Side-chain substitutions in a minibinder against a DUF6946 family protein

The target is a DUF6946 family protein from Xanthomonadaceae, possibly a single domain of it, and the binder is a 70-residue minibinder.

Target sequence: MGEKPVTRILIPSCGPSVWRQLLADPEKHWIRGASAFETAVSWEAARHSERGIPAPIVALLDTQEQLASATALIVLPEHKVKLEGRGKASQNDVWALLKTPGGYVSMSVEGKAGETFGDPLWDWLRNASPGKLARLQHLCKVLGAQHPPDHALRYQLFHRTASALIEAERFGAAHAVMIVQSFRSDPVSLTDYIAFGAALGATVSDGQLAKVPRTTGPTLYLGWVTCEPATDRQVASVV

Starting binder sequence: MSKKSRKKLEQFIEFLDLINEKVSEEWEKIRKLLQSKDPEKRKDGRILFKVFYYWIEQDLMPYVEKYLKI

Backbone model:
Amino acid sequence: MGEKPVTRILIPSCGPSVWRQLLADPEKHWIRGASAFETAVSWEAARHSERGIPAPIVALLDTQEQLASATALIVLPEHKVKLEGRGKASQNDVWALLKTPGGYVSMSVEGKAGETFGDPLWDWLRNASPGKLARLQHLCKVLGAQHPPDHALRYQLFHRTASALIEAERFGAAHAVMIVQSFRSDPVSLTDYIAFGAALGATVSDGQLAKVPRTTGPTLYLGWVTCEPATDRQVASVV
Amino acid sequence: MSKKSRKKLEQFIEFLDLINEKVSEEWEKIRKLLQSKDPEKRKDGRILFKVFYYWIEQDLMPYVEKYLKI
């Protein structure tokens, strides 16, 4: 009987209840149907799958030849990526290192279940300190985005996507991927993500991974997948 | 020590025990890769070691500091 690879989920991978302990407010956010719960169940259910990646995300990755056959080597729930300047690190719902024949992949995943991407830049920059201005300039440089960017774009998308690129540089990954894993139909947030992709020169659509044109550094891909919340059987299988 | 503080300490110790078990398991897998005769597995081992060390600094230690106030 051959061994099948098992995705390494560090801290703590005894099941979804341990992901709960990483949340800032678990009493408020650990609810079936909400993004934190659904993300944890999705990734724990995938832990023993052949690729170690939730099936909807596998399908998304397989739309790009260079990322097809990717398998997860390690998955970090609630991974923090330091950004330039003062302020909070970018906290990523999931960060994963994947392997392909063409190299490693740094993948950031944002779990959504109807939440927005937070403030648009015009609001986030209101009365901005020099530290906030420097942070935005740094994020645009990392992304290869126009500075100043369109102020209708959502700040969260900048730092979550930059997280994938920063970690790709840190660990020597050939590819960086930012995925929105949406556990319901959410055309409003998808529209915001499409606008963000367009600002980077990519055409984002649900179920298709889009390559961002870049001249240097790791390749960047953006993706959105709409999937179902966990079934009762899936929840039971990982509890 | 207050009752609330003792309960937090007990929860933290349980978390550390779980982490120690899981960290040891993952370290042994990384160690096996680093000692592999397959160059591709050794390469995987090296990057996973870098991720493991970085995870301690960026994710684990801030969590520990929160409970120990250090």

All structures and outcomes described here are computed predictions, unverified by measurement.

The binder meets the target with two helices. Helix 1 lies along the target loop around P12 and C14. Helix 2 lays I47, L48 and V51 on a hydrophobic patch formed by target L73, I74, W95, L97, Y104 and F171. Polar contacts flank this patch, with binder E40 and D44 meeting target K99 at one end and binder D59 meeting target H79 and K80 at the other. Each design is made from the baseline, the best binder so far, and compared with it.

1. The L48Q variant is predicted to bind about as tightly as the baseline. On helix 2, leucine rests against target strand residues L73 and I74, and glutamine reaches the same pair. Its methylene groups may supply enough nonpolar surface despite the polar tip. The baseline keeps L48.

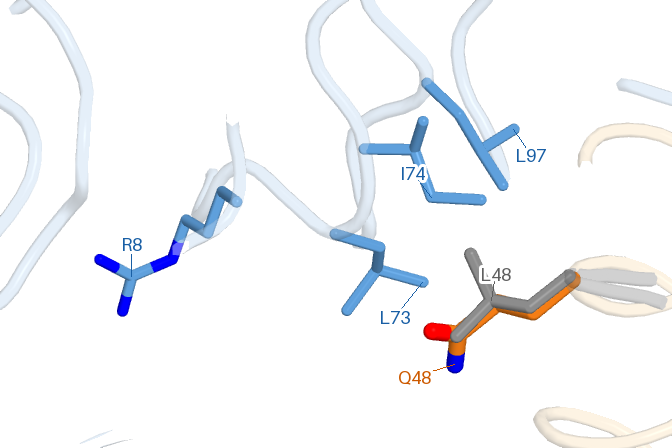
L48Q, with the old side chain in gray, the new one in orange, and target R8, L73, I74 and L97 in blue. The close-ups each come from a single predicted structure, whose polar contacts are dashed; the discussion ignores those that don't recur across predictions.

2. Relative to the baseline, E26A is predicted to bind better. The helix 1 glutamate lies against target L10, whereas alanine meets target I9. Nearby, binder K29 gains a hydrogen bond to the target R8 backbone, and binder I30 and F52 reach target I9 and I11, respectively, although binder W55 leaves target L10. Removing a longer, charged side chain plausibly lets this largely hydrophobic stretch settle against the binder. E26A joins the baseline.

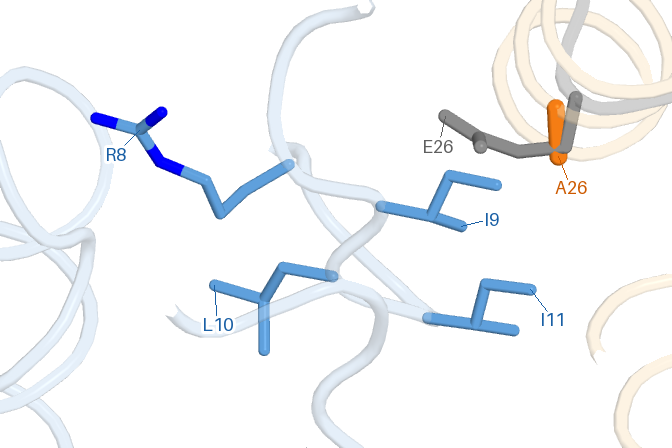
E26A beside target R8, I9, L10 and I11.

3. If you make I47V, predicted binding stays put. Isoleucine on helix 2 touches target L97, Y104 and F171; valine, one carbon smaller, keeps L97 and Y104 but loses F171. That loss may be cheap because other binder residues also cover the ring. The substitution is not retained.

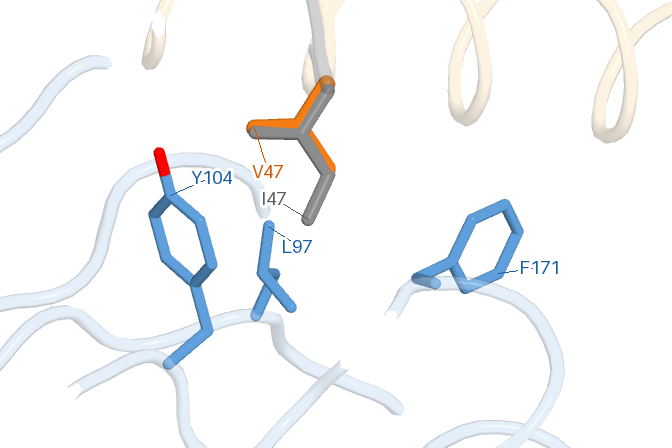
I47V with target L97, Y104 and F171.

4. Per the model, F15G probably leaves recognition of the target intact. In the current baseline, this helix 1 phenylalanine leans on target V18 and Q21, while glycine only grazes Q21. New contacts may compensate: binder I19 meets target V18, binder D44 meets target Y104, and binder Y63 hydrogen-bonds to target Q21. The baseline keeps F15.

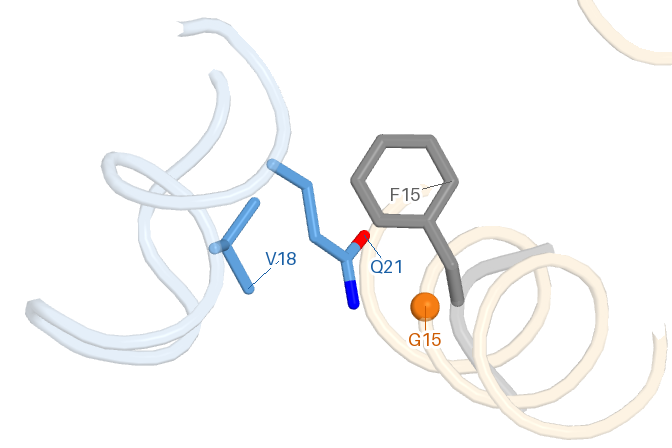
F15G near target V18 and Q21.

5. For K22P+K41D, the computed binding outlook is likely positive. On helix 1, K22 contacts target S13 and C14 and hydrogen-bonds to the S13 backbone, but sits near the like charge of target R47. Proline gives up both bond and charge and fits against target P12, S13 and C14. On helix 2, K41 scarcely reaches target K4, whereas aspartate forms a salt bridge with it. Binder I19 also gains contact with target V18. Better charge matching may explain the gain, but neither substitution is tested alone. Both join E26A in the baseline.

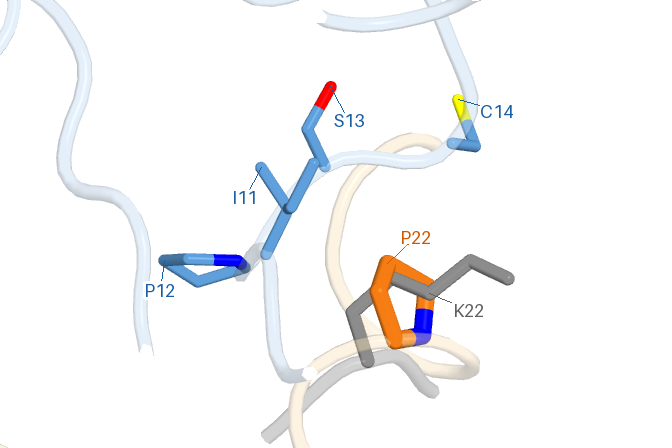
K22P alongside target I11, P12, S13 and C14.

6. The I47V variant of this new baseline is expected to bind about as tightly as its parent. This time valine preserves the contacts with target L97, Y104 and F171. On helix 1, L18 gains target V18 while F15 loses target Q21. Either branched hydrophobic residue seems adequate here, and the baseline keeps I47.

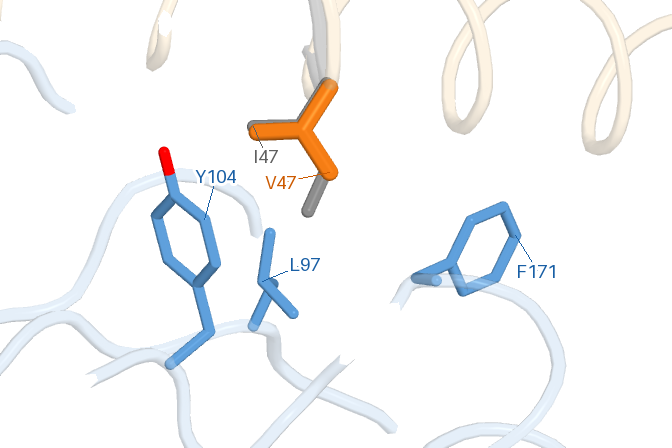
I47V among target L97, Y104 and F171.

7. Relative to the baseline, V51M is predicted to bind worse. Both side chains project from helix 2 onto target I74, W95 and F171, and binder K50 even gains a hydrogen bond to the target R170 backbone. The contacts therefore do not explain the decline. Possibly the long, flexible methionine is harder to accommodate than a compact, β-branched residue. The baseline keeps V51.

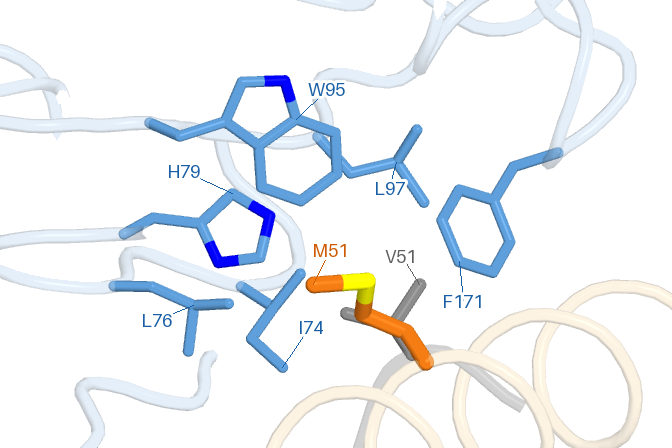
V51M with target I74, L76, H79, W95, L97 and F171.

8. If you make K43E+V51I, modelled binding holds steady. K43 on helix 2 lies against target Y104, which glutamate only brushes. Isoleucine keeps valine's contacts with target I74, W95 and F171 and adds L97. Unlike methionine, it enlarges the side chain while preserving the β-branch. The substitutions may each be neutral or may offset one another, and neither is retained.

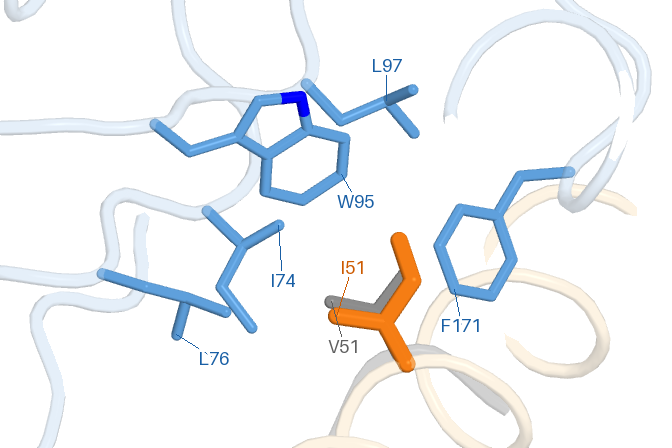
V51I facing target I74, L76, W95, L97 and F171.

9. Per the model, E40D+V51I probably leaves recognition unchanged. Shortening the helix 2 glutamate reduces its salt bridge with target K99 to a marginal contact, while isoleucine again adds target L97. Binder A26 gains target I11, and binder P22 loses target P12. The bridge may be dispensable because binder D44 also pairs with target K99, though the added packing could mask a cost. The baseline stands.

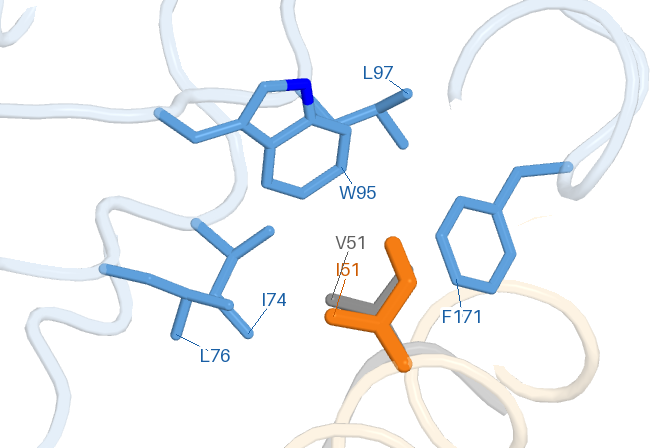
V51I amid target I74, L76, W95, L97 and F171.

10. For Y54S, the predicted binding outlook is likely neutral. The helix 2 tyrosine spreads across target H79, R170 and F171 and hydrogen-bonds to R170. Serine loses the packing against target H79 and R170 but keeps the hydrogen bond and the F171 contact, suggesting that a small hydroxyl-bearing residue suffices. The baseline keeps Y54.

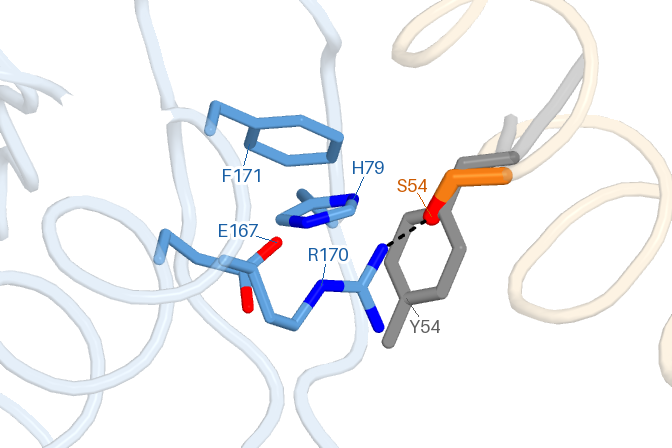
Y54S with target H79, E167, R170 and F171.

11. The K50R variant is computed to bind about as tightly as the baseline. Arginine preserves both the positive charge at this helix 2 position and its contact with target F171, and adds a hydrogen bond to the target R170 backbone. Such a bond may bring little because it replaces bonds to water. The substitution is set aside.

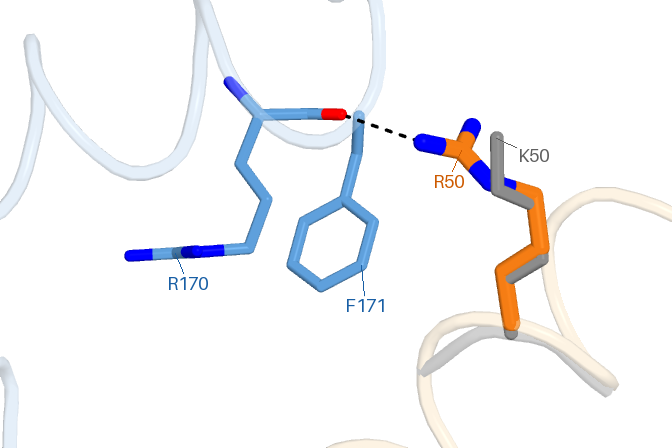
K50R next to target R170 and F171.

12. Relative to the baseline, D59R is expected to bind worse. The helix 2 aspartate sits against target H79 and hydrogen-bonds to it and to the K80 backbone. Arginine instead touches target L22 and bonds to the target E78 backbone, bringing its positive charge near target K80. The lost bonds and likely repulsion appear to outweigh these contacts and a new one between binder F52 and target P12. The baseline keeps D59.

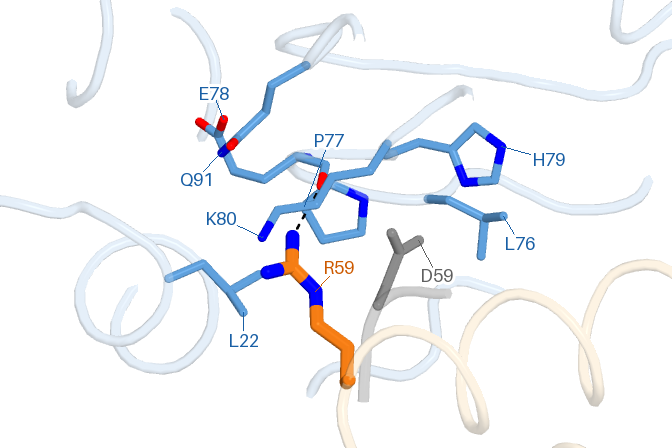
D59R with target L22, L76, P77, E78, H79, K80 and Q91.

13. If you make A26E, predicted binding goes down. In this baseline, the helix 1 alanine has no persistent target contact. The restored glutamate merely skims target I9, I11 and I74, and the salt bridge between binder D41 and target K4 disappears. Together with design 2, this suggests that alanine helps by keeping bulk and charge away from a hydrophobic surface. The baseline keeps A26.

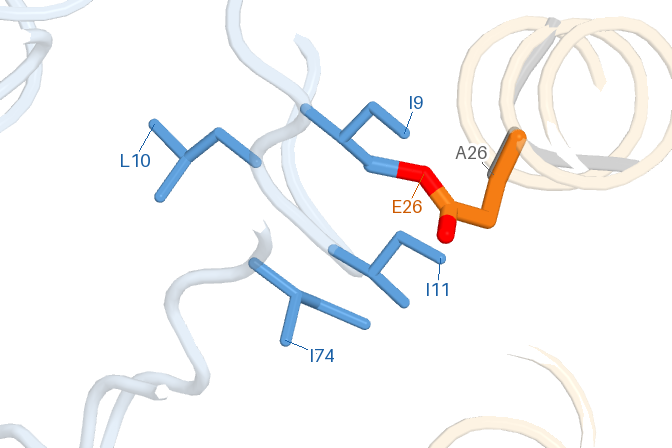
A26E near target I9, L10, I11 and I74.

14. Per the model, F15A+I47K probably impairs recognition of the target. Alanine loses the phenylalanine's contacts with target Q21 and L22, and binder I19 leaves target V18. Lysine retains target Y104 and F171 and bonds to the F171 backbone, but loses L97. Since glycine is tolerated at binder position 15 in design 4, a charge on the hydrophobic patch is the likelier cause, although that baseline differs and I47K is never tested alone. Neither substitution is retained.

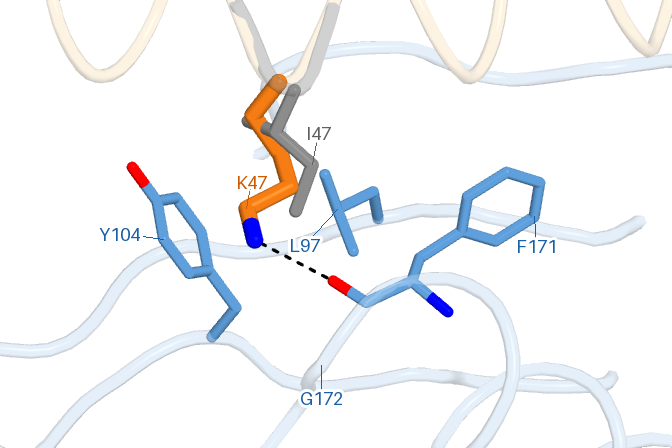
I47K beside target L97, Y104, F171 and G172.

15. For K29V+L48F, the modelled binding outlook is likely negative. On helix 1, valine contacts target R8 where lysine contacts T7. Phenylalanine keeps leucine's contacts with target L73 and I74 and adds L10, while binder D41 loses its salt bridge to target K4. The larger ring may displace the target's N-terminal segment, but valine, a poorer helix former than lysine, could also contribute. The baseline stands.

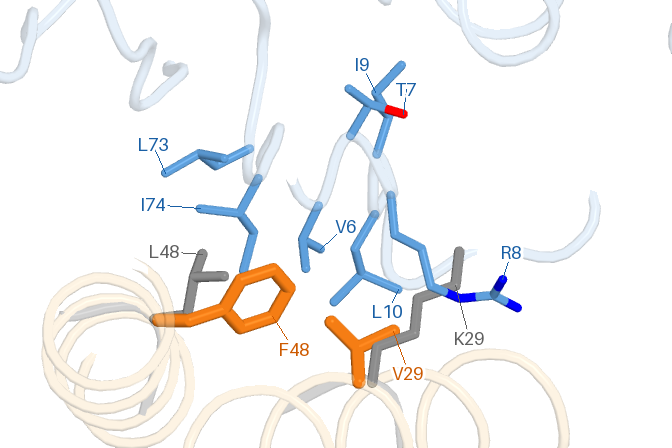
K29V+L48F with target V6, T7, R8, I9, L10, L73 and I74.

16. The K29D variant is predicted to bind about as tightly as the baseline. Aspartate maintains the lysine's contact with target T7 and also reaches I9. Neither side chain forms a salt bridge with the target, which may explain why reversing the charge matters so little. The baseline keeps K29.

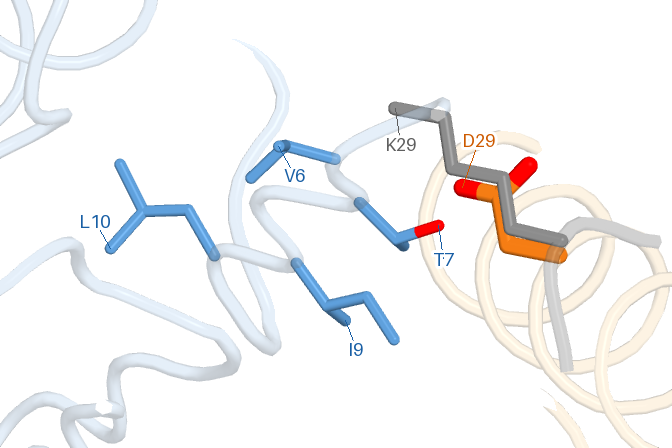
K29D alongside target V6, T7, I9 and L10.

17. Relative to the baseline, F15Y+K43V is expected to bind about the same. Tyrosine preserves the aromatic contact with target Q21 and L22, whereas valine all but loses the lysine's contact with target Y104. Binder A26 gains target I11, and binder E40 loses its salt bridge to target K99. As in designs 8 and 9, the contacts at binder positions 40 and 43 appear replaceable. Neither substitution is carried forward.

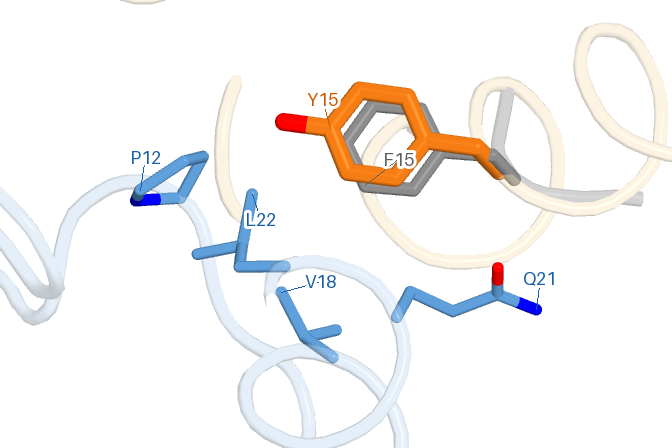
F15Y with target P12, V18, Q21 and L22.

18. If you make D59H, computed binding goes down. Histidine rests against target L22 and gives up the aspartate's hydrogen bonds to target H79 and the K80 backbone. New bonds from binder K50 and Q58 to the backbones of target R170 and K80, respectively, do not make up the difference. Because histidine is usually uncharged, the loss of aspartate's interactions seems to account for both this result and D59R better than repulsion alone. The baseline keeps D59.

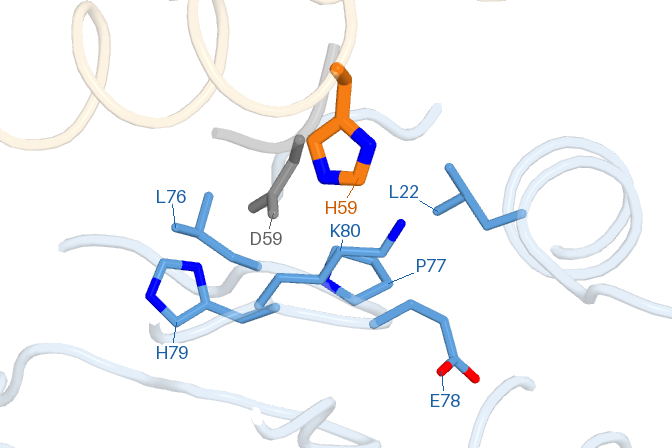
D59H among target L22, L76, P77, E78, H79 and K80.

The best binder overall is design 5, which carries K22P+E26A+K41D. It is predicted to bind better than the starting binder, and its interface is modelled with confidence.

Final binder sequence: MSKKSRKKLEQFIEFLDLINEPVSEAWEKIRKLLQSKDPEDRKDGRILFKVFYYWIEQDLMPYVEKYLKI

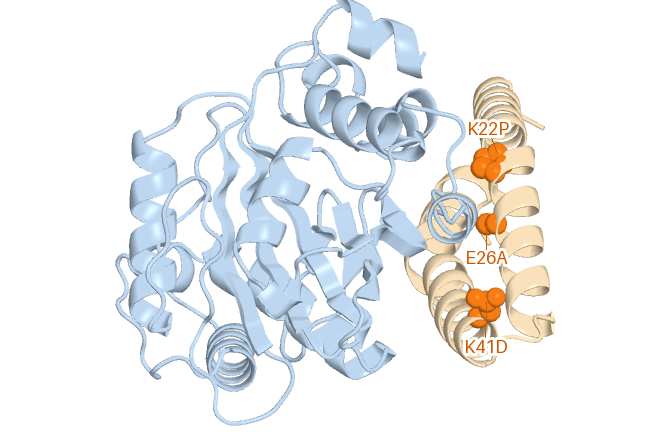
The final complex, with the target in pale blue, the binder in pale orange, and the side chains changed by K22P+E26A+K41D as orange spheres.

The predictions favor a binder whose helix 2 covers the target's hydrophobic patch with moderately sized, uncharged side chains: isoleucine or valine at 47, leucine or glutamine at 48, and valine, or perhaps isoleucine, at 51. Acidic residues flank this core. Binder D59, bonded to target H79 and the K80 backbone, has the clearest support. At the other end, binder D41 pairs with target K4 and binder D44 with target K99, although neither is tested alone. On helix 1, the predictions favor a small, uncharged alanine at 26 and, in combination with D41, proline at 22 against the target loop.

Binder positions 15, 29, 40, 43, 50 and 54 each tolerate at least one substitution with no predicted gain. The changes to avoid are glutamate at 26, methionine at 51, and arginine or histidine at 59. The pairs F15A+I47K and K29V+L48F are also disfavored, which suggests caution about adding charge or bulk over the hydrophobic patch.